# Fv recognition of a LuxR-family regulator: a review of mutations at the interface

The target is a putative LuxR family transcriptional regulator from Actinomycetes, shown here as what may be a single domain. LuxR-family proteins typically bind DNA through a helix-turn-helix domain.

Target: MSTLNPRELEVLAHLTVGKRNKAIASELGISESTVKFHVASVLQKLDVTNRGEAGAIGIRAGISPDATRVTVAHR

The binder is an antibody Fv with a heavy chain (HC) and a light chain (LC). Residues are numbered sequentially along each chain as shown, not by an antibody scheme.

Starting Fv, the first baseline: VH: QVQLVQSGAEVKKPGASVKVSCKASGYTLTDYNTGWFRQAPGQGLEWIGDINPLLGTTNYNEIFKGKATMTADTSTNTAYMELSSLRSEDTAVYYCSRINSDNFLDYWGQGTLVTVSS VL: DIQMTQRPDSLSASVGDRVTMSCKSSQSLLVTEANINSLTWYQQKPGQPPKLLIYWGSNRASGVPDRFSGSGSGTDFTFTISSLQPEDIATYYCQNYHGGKYTFGQGTKVEIK

This is the structural model for those sequences.
Amino acid sequence: MSTLNPRELEVLAHLTVGKRNKAIASELGISESTVKFHVASVLQKLDVTNRGEAGAIGIRAGISPDATRVTVAHR
Amino acid sequence: QVQLVQSGAEVKKPGASVKVSCKASGYTLTDYNTGWFRQAPGQGLEWIGDINPLLGTTNYNEIFKGKATMTADTSTNTAYMELSSLRSEDTAVYYCSRINSDNFLDYWGQGTLVTVSS
Amino acid sequence: DIQMTQRPDSLSASVGDRVTMSCKSSQSLLVTEANINSLTWYQQKPGQPPKLLIYWGSNRASGVPDRFSGSGSGTDFTFTISSLQPEDIATYYCQNYHGGKYTFGQGTKVEIK
């Protein structure tokens, strides 16, 4: 996993469960445009072309919305 | 109040190593990534790498792989960068910076001058 | 990799003058899905670290005076100081963040006549 910042890790966690940008924006209290920028940054840092691929990487790394309460950086 | 305080200036001979510290106050180091940059005398800014201190993950500019090593000590709220095999062209001011949620460099340390001369 | 070129390398102006400088990138900085340009401007006063002024091409960071502004999109960006003040003597850098990499322009040095 590249150096995703903490907000990008939160975004990735939501991608693992298929949440759409509007729902992510609502949960994080930020604009949908900002979510789109974070999603783009996540895709670029993970070197993937779509959010499905990013979500798959997150799942394999043990990242999920429930795991945000227990950060999985040390698996 | 967010502040990054770096260790003092260093004078080194070619072939030596240096370790620069960056102590964060006003925020918890593990809440943000930390970036490292350098600026040779009279020159622009060059990115060295960044670290996620919570995960311990690092990302290096290719030209600094094998030369720079970034670490963090969460118990002292301090990030570190070590440069090895120093050469005269490594003479520069070295900066740490806090990377915010949007990947902006919103707070910077005061800089650490590393001078490499024989 | 993205290259950032600033113009001019240096300029000299009088207090009160309108100052502009450009930053050109080797490829578009527009994140189309977000309609956001990934372009940041920093001020570095002599002997000091850089300070964030403008983000996403045109947004002023908190506490930054409104005489500082940014405009442009895609590959061509402009930074403007509407009325130059003595404390604005500095080098100004544009910077892009893409794919986990930070890239800076070479800087534009601003001096007072």

Every structure and every binding outcome below is computed; no laboratory affinity measurement supports any of them. Each trial applies its mutations to the current baseline, which is the best design so far.

## The site

The modelled site combines the target's N-terminal loop (Ser2 to Asn5), the start of the following helix (Pro6 to Leu9), a second helical stretch (Lys36 to Lys45) and Val72 on a strand. It mixes exposed greasy surface, notably Phe37 and Leu9, with basic side chains at Arg7, Lys36 and Lys45.

In the starting design, the heavy chain covers the loop and first helix. The side chain of HC Asn52 hydrogen-bonds to the backbone of target Leu4, HC Asp50 hydrogen-bonds to target Thr3, and HC Leu55 rests against target Leu9. In CDR-H3, HC Asn103 hydrogen-bonds to target Asn5, Glu8 and Lys45. The light chain surrounds target Phe37 with CDR-L1 and HC-facing LC Trp56, while CDR-L3 reaches target Gln44 and Lys45.

## CDR-L1 at target Phe37, and the heavy-chain loops

Trial 1 combines HC T30R in CDR-H1 with LC I36T in CDR-L1. Predicted binding is much weaker, so the baseline stays. HC Thr30 only grazes target Pro6, and arginine does the same. LC Ile36 lies against target Phe37, as does its threonine replacement. Elsewhere, LC Ser38 loses its contact with Phe37 and the backbone of LC Gly99 loses its hydrogen bond to target Gln44, while HC Asn103 gains one to target Ser41. Threonine is smaller and more polar than isoleucine, so it may cover Phe37 less well, but the pair cannot be separated.

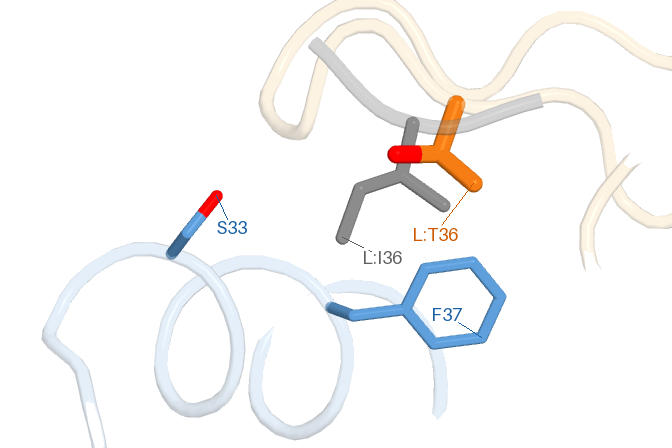
LC I36T beside target Ser33 and Phe37, with the old side chain in gray, the new one in orange and the target's residues in blue. Only one of the repeated predictions is pictured each time, with dashes for its possible hydrogen bonds; the text follows the consensus of the predictions, so the two can differ.

Trial 2 combines HC N52T and L55Y in CDR-H2 with HC S101L in CDR-H3. The result is weaker predicted binding, and the baseline is unchanged. HC Asn52 gives up its side-chain hydrogen bond to the backbone of target Leu4; threonine merely brushes Thr3 and Leu4. HC Tyr55 still rests against target Leu9. HC Leu101 keeps its backbone hydrogen bond to target Asn5 and its contact with Arg7, and adds Pro6. The lost Asn52 bond is a plausible cause, since threonine lacks the amide group, though three mutations arrive together.

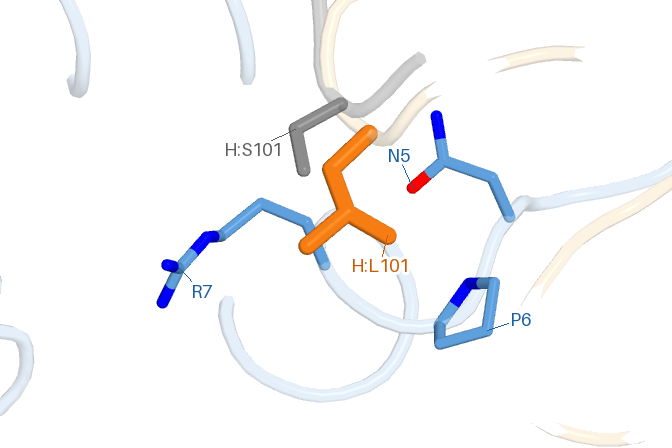
HC S101L beside target Asn5, Pro6 and Arg7.

Trial 3 combines HC S101Y with LC V31W and A34T in CDR-L1. Predicted binding is stronger, and this triple mutant becomes the baseline. LC Val31 touches only target Phe37, whereas tryptophan spans Phe37, Ala40, Ser41 and Gln44. HC Tyr101 retains serine's backbone hydrogen bond to target Asn5 and its contact with Arg7. LC Thr34 still lies against Lys36 and Phe37 but loses a backbone hydrogen bond to Ser33. New hydrogen bonds join HC Asn103 to Ser41, the backbone of LC Glu33 to Lys36, and LC His98 to Gln44; LC Ser38 leaves Phe37. The larger aromatic surface of Trp31 may help, but this trial does not isolate it.

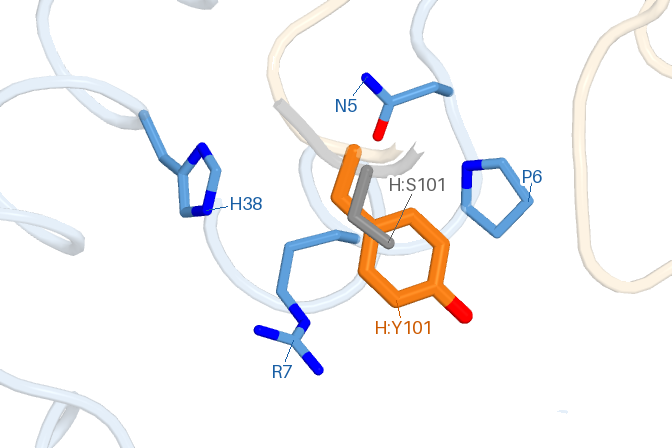
HC S101Y beside target Asn5, Pro6, Arg7 and His38.

Trial 4 makes one mutation, LC W31I. Predicted binding is weaker than that of the baseline, which is kept. Tryptophan's contacts with target Phe37, Ala40, Ser41 and Gln44 shrink to a marginal touch on Ala40. HC Tyr101 gains contact with Pro6, while HC Leu55 loses Val72. Isoleucine is greasy too, so the likely shortfall is size: it cannot cover the area that the indole does.

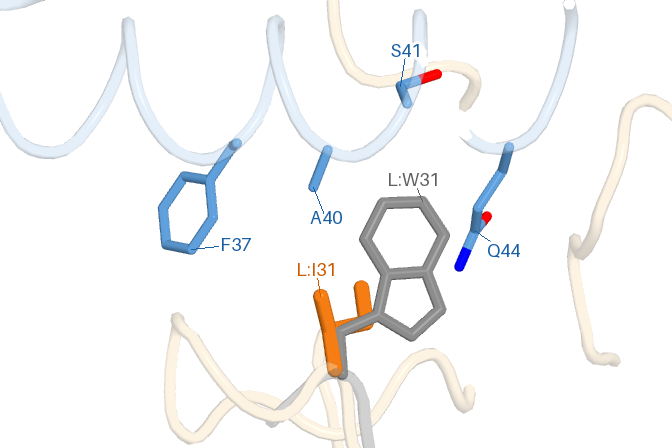
LC W31I beside target Phe37, Ala40, Ser41 and Gln44.

## CDR-H3 beside target Asn5 and Arg7

Trial 5 pairs HC N59H in CDR-H2 with HC Y101G in CDR-H3. Predicted binding is much weaker, and the baseline stands. HC Asn59 sits against target Ser2 and Thr3 and hydrogen-bonds to Thr3 through its backbone; histidine keeps only Ser2. HC Gly101 holds the backbone hydrogen bond to Asn5 and adds one to His38, but its contact with Arg7 is gone. The backbone of HC Asn100 also gains a bond to Asn5, while HC Leu55 loses Val72 and LC Glu33 loses its backbone bond to Lys36. Glycine has no side chain to cover Arg7, which may contribute, although N59H could matter as well.

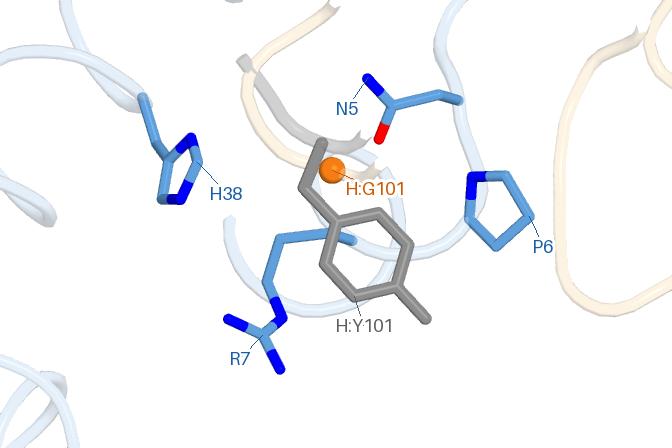
HC Y101G beside target Asn5, Pro6, Arg7 and His38.

Trial 6 tests HC Y101S alone. Predicted binding is again weaker, and the baseline does not change. Serine keeps both the backbone hydrogen bond to target Asn5 and the contact with Arg7; the only listed loss is the backbone bond from LC Glu33 to Lys36. These contacts explain little. One inference is that tyrosine's larger aromatic side chain buries more surface here than serine can.

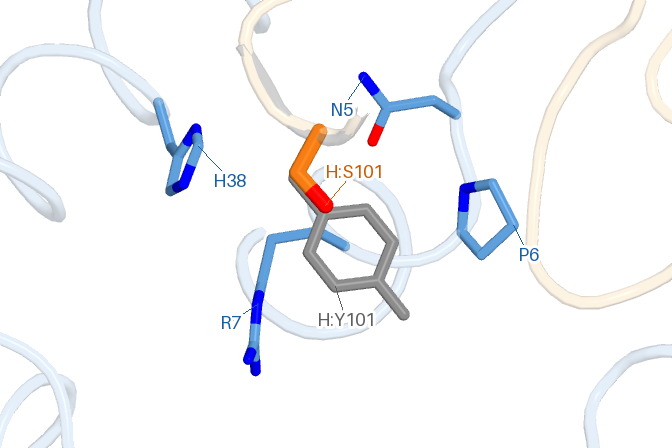
HC Y101S beside target Asn5, Pro6, Arg7 and His38.

## CDR-L3 at target Gln44 and Lys45

Trial 7 makes the single mutation LC Y97E. Predicted binding is stronger, and the mutant becomes the baseline. This happens even though the visible contacts thin out: LC Tyr97 hydrogen-bonds to target Lys45 and lies against it, whereas glutamate only skims Gln44 and Lys45. HC Asp50 also loses its hydrogen bond to Thr3. The contacts do not account for the gain; attraction between glutamate's negative charge and the nearby lysine is a reasonable inference.

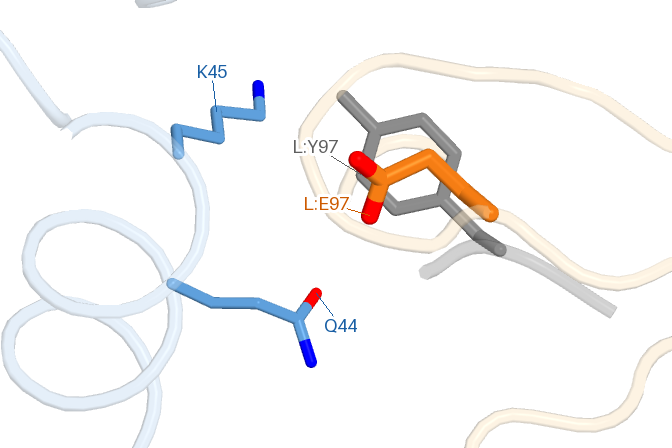
LC Y97E beside target Gln44 and Lys45.

Trial 8 combines HC N59L in CDR-H2 with LC G100S in CDR-L3. Predicted binding is essentially unchanged, and the baseline is retained. HC Asn59 rests against target Thr3, but leucine shifts to Ser2. LC Gly100 has slight contact with Thr3 and Lys45; serine lies against Ser2 and Lys45 and forms hydrogen bonds to Thr3, including its backbone. HC Asp50 regains its bond to Thr3, while HC Leu55 loses Val72. The new polar contacts may be offset by losses elsewhere.

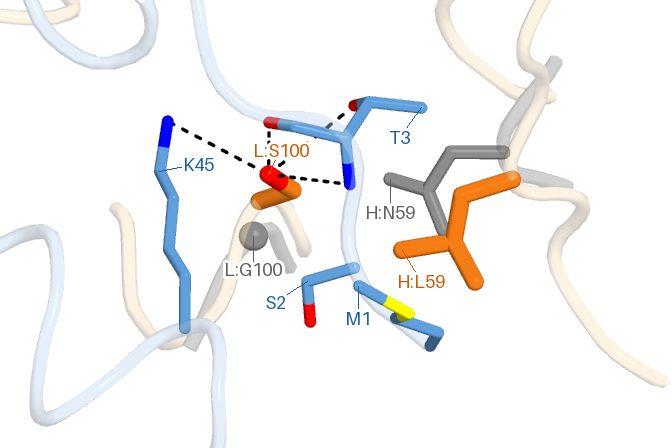
LC G100S and HC N59L beside target Met1, Ser2, Thr3 and Lys45.

## CDR-H3 and CDR-H1 around target Asn5 and Pro6

Trial 9 places a large aromatic residue in CDR-H3 with HC N100W. Predicted binding is much weaker, so the baseline remains. HC Asn100 has only a fringe contact with target Asn5. For the tryptophan variant, the model gives no reliable placement, so its new contacts cannot be described. Tryptophan's bulk may be hard to accommodate in this part of the loop.

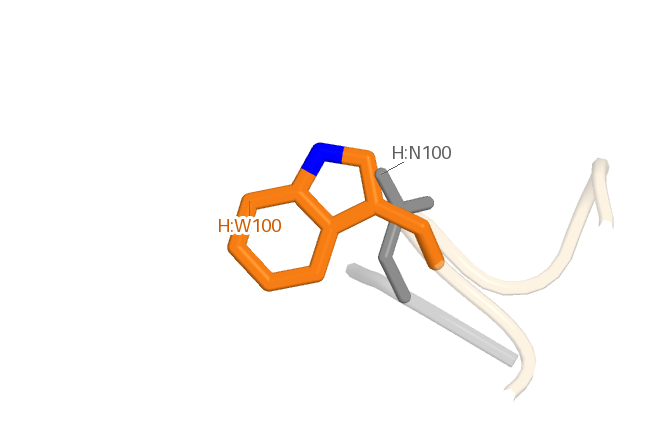
HC N100W laid onto the earlier design's pose, with no target residue close enough to be drawn.

Trial 10 joins HC Y32M in CDR-H1 to LC E33Q in CDR-L1. There is no clear change in predicted binding, and the baseline holds. Both HC Tyr32 and its methionine replacement touch target Pro6 only lightly. LC Glu33 is at the margin of Lys36, while glutamine makes a backbone hydrogen bond to it; HC Leu55 loses Val72. Neither original side chain makes much contact, which may be why the pair is tolerated.

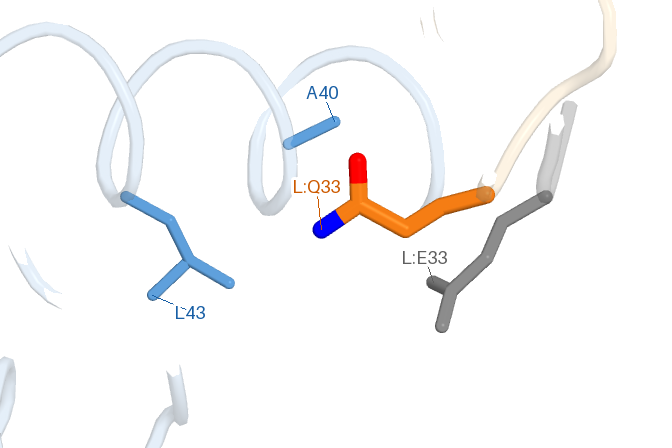
LC E33Q beside target Ala40 and Leu43.

Trial 11 combines HC Y101S, LC W31V and LC E97Y. Predicted binding is much weaker, and the baseline stays in place. HC Ser101 retains tyrosine's listed contacts with target Asn5 and Arg7. LC Val31 meets only Phe37, giving up Ala40, Ser41 and Gln44. LC Tyr97 recovers both its hydrogen bond to Lys45 and its contact there, and HC Asp50 regains its bond to Thr3. Those added hydrogen bonds do not rescue the prediction. Loss of aromatic surface at two positions may contribute, but the three effects are not separated here.

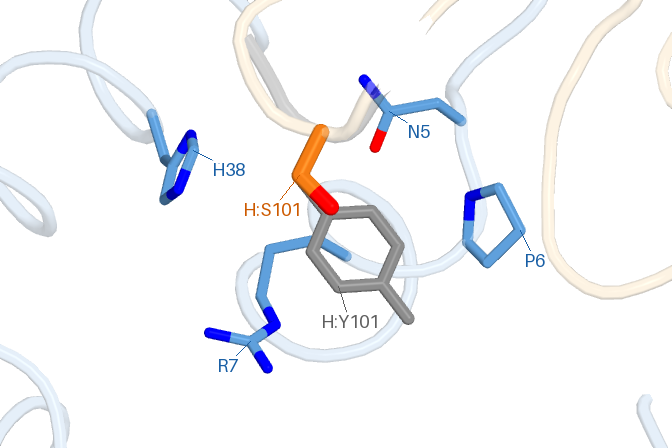
HC Y101S beside target Asn5, Pro6, Arg7 and His38.

Trial 12 combines HC Y32R and N33S in CDR-H1 with HC T57I in CDR-H2. Predicted binding is much weaker, and the baseline is not replaced. Before mutation, HC Tyr32 grazes target Pro6, the side chain of HC Asn33 hydrogen-bonds to the backbone of Leu4 and lies against Asn5, and HC Thr57 rests against Ser2. The variant has no trustworthy modelled pose. Serine is shorter than asparagine and may fail to replace its contacts, though any of the three mutations could be responsible.

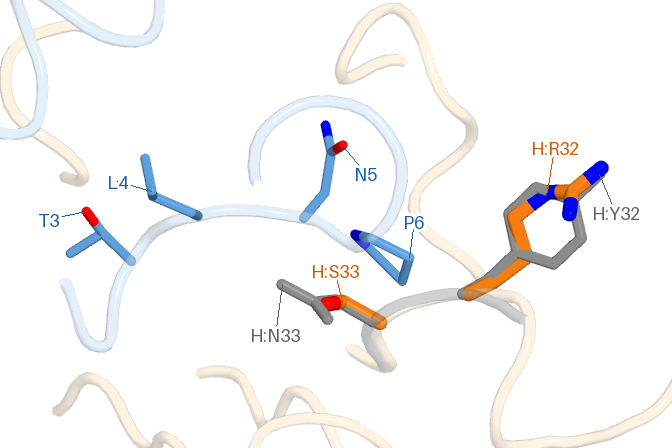
HC N33S and Y32R laid onto the earlier design's pose, beside target Thr3, Leu4, Asn5 and Pro6.

Trial 13 combines HC D31E and Y32F in CDR-H1 with LC G99S in CDR-L3. Predicted binding is about the same, and the baseline carries on. HC residues 31 and 32 touch target Pro6 only slightly before and after. The backbone of LC residue 99 hydrogen-bonds to Gln44 with either glycine or serine. The mutations are chemically modest, consistent with the unchanged contacts.

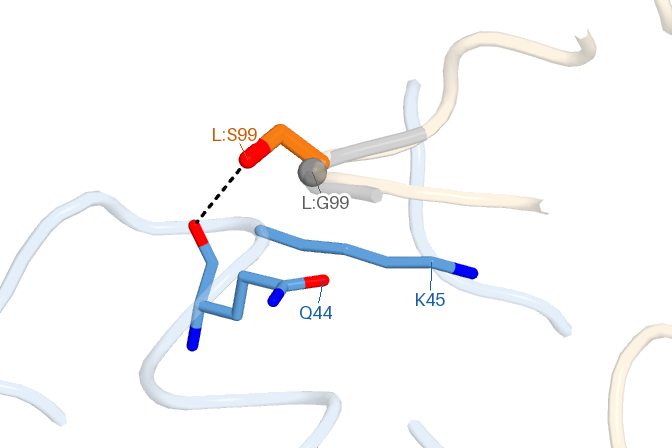
LC G99S beside target Gln44 and Lys45.

## CDR-L3, CDR-H2 and the CDR-H3 tip

Trial 14 tests LC G100K alone. Predicted binding is weaker, leaving the baseline as it was. Glycine's faint contact with target Thr3 and Lys45 gives way to a lysine lying against Lys45. HC Asn33 gains a side-chain hydrogen bond to the backbone of Thr3, and HC Asp50 gains one to Thr3, yet the prediction still falls. Repulsion between two positively charged lysines is a likely contributor.

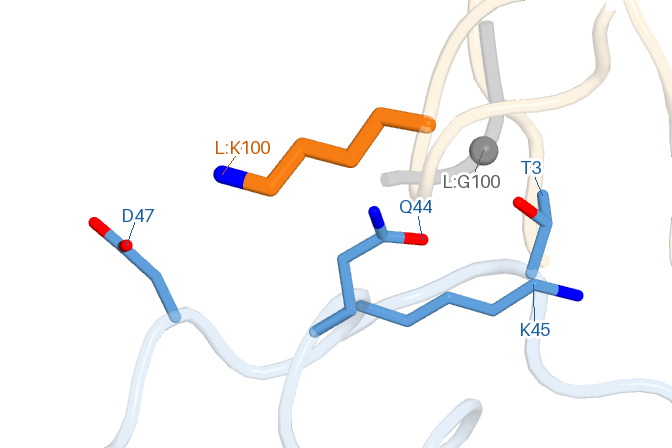
LC G100K beside target Thr3, Gln44, Lys45 and Asp47.

Trial 15 pairs HC L55I in CDR-H2 with LC S38V in CDR-L1. Predicted binding is stronger, and the double mutant becomes the baseline. HC Ile55 rests against target Leu9 and Val72, just as leucine does. LC Ser38 has no lasting contact, whereas valine lightly touches Phe37. HC Asp50 also regains its hydrogen bond to Thr3. Valine's less polar side chain may suit the surroundings of Phe37 better, but the gain cannot be assigned to either mutation.

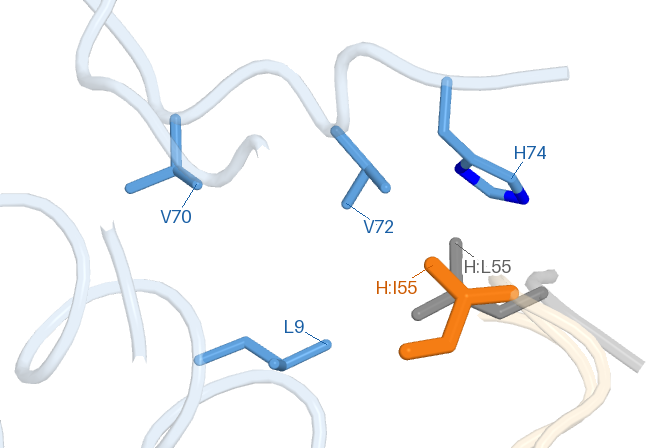
HC L55I beside target Leu9, Val70, Val72 and His74.

Trial 16 combines HC L54V and T58N in CDR-H2 with HC D102L in CDR-H3. Predicted binding is much weaker, and the baseline is kept. HC Leu54 skims target Pro6 and Leu9, HC Thr58 skims Thr3, and HC Asp102 lies against Phe37. No dependable pose is available for the variant. D102L removes a negative charge from a site with several basic residues, which may hurt, but the other two mutations remain possible causes.

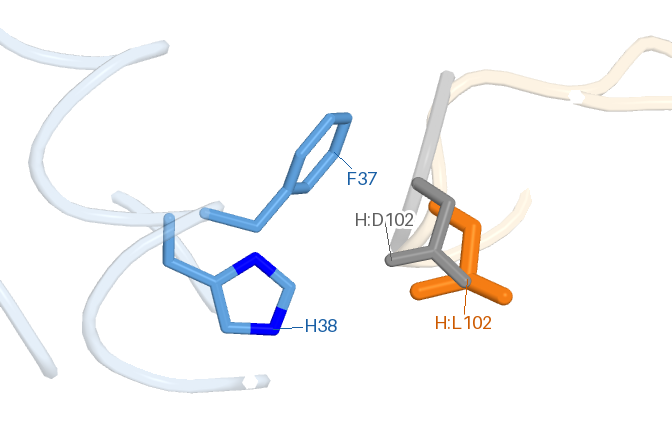
HC D102L laid onto the earlier design's pose, beside target Phe37 and His38.

## The final interface

The overall best design is the one from trial 15. It carries HC L55I+S101Y and LC V31W+A34T+S38V+Y97E, and its predicted binding is far stronger than that of the starting Fv.

Final Fv: VH: QVQLVQSGAEVKKPGASVKVSCKASGYTLTDYNTGWFRQAPGQGLEWIGDINPLIGTTNYNEIFKGKATMTADTSTNTAYMELSSLRSEDTAVYYCSRINYDNFLDYWGQGTLVTVSS VL: DIQMTQRPDSLSASVGDRVTMSCKSSQSLLWTETNINVLTWYQQKPGQPPKLLIYWGSNRASGVPDRFSGSGSGTDFTFTISSLQPEDIATYYCQNEHGGKYTFGQGTKVEIK

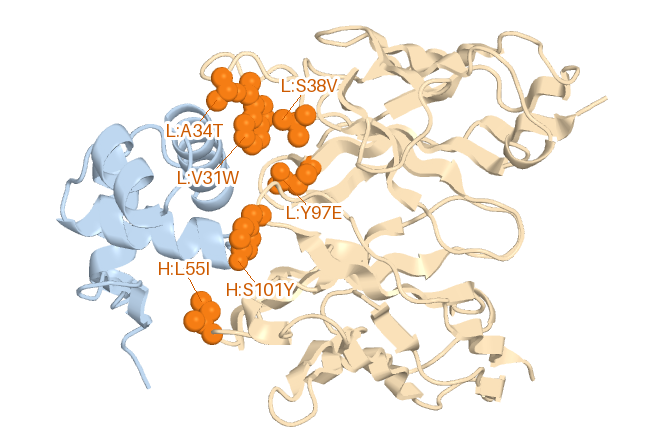
The whole final complex, with the target in pale blue, the binder in pale orange and the side chains that differ from the start as orange spheres.

## What this target wants from a binder

The predictions favor a broad aromatic side chain at LC 31, where tryptophan spans target Phe37, Ala40, Ser41 and Gln44. Replacing it with isoleucine alone weakens predicted binding. They also favor tyrosine over serine at HC 101, beside Asn5 and Arg7, although the listed contacts barely distinguish the two.

Around target Lys45, charge is the most useful guide. Glutamate is favored over tyrosine at LC 97 despite making fewer visible contacts, and lysine is disfavored at LC 100. Glycine serves well at LC 100; serine appears tolerated, though it was tried only alongside HC N59L.

Greasy side chains suit HC 55, facing Leu9 and Val72, and LC 36, facing Phe37. Isoleucine at HC 55 and valine at LC 38 belong to a favorable pair, so their separate contributions remain unknown, as does that of LC Thr34.

Polar anchoring to the N-terminal loop comes from HC Asn33, Asp50 and Asn52, while HC Asn103 links Asn5, Glu8, Ser41 and Lys45. Keeping these residues is a sensible default, although Asp50 and Asn103 are never mutated and the changes at 33 and 52 come only in combinations. The same caution applies to HC Asp102.

Avoid tryptophan at HC 100. HC 32 appears more forgiving, with phenylalanine and methionine tolerated in combinations, but arginine there occurs only in a much weaker trio. Above all, do not rank designs by hydrogen bonds alone: several trials gain them while predicted binding weakens.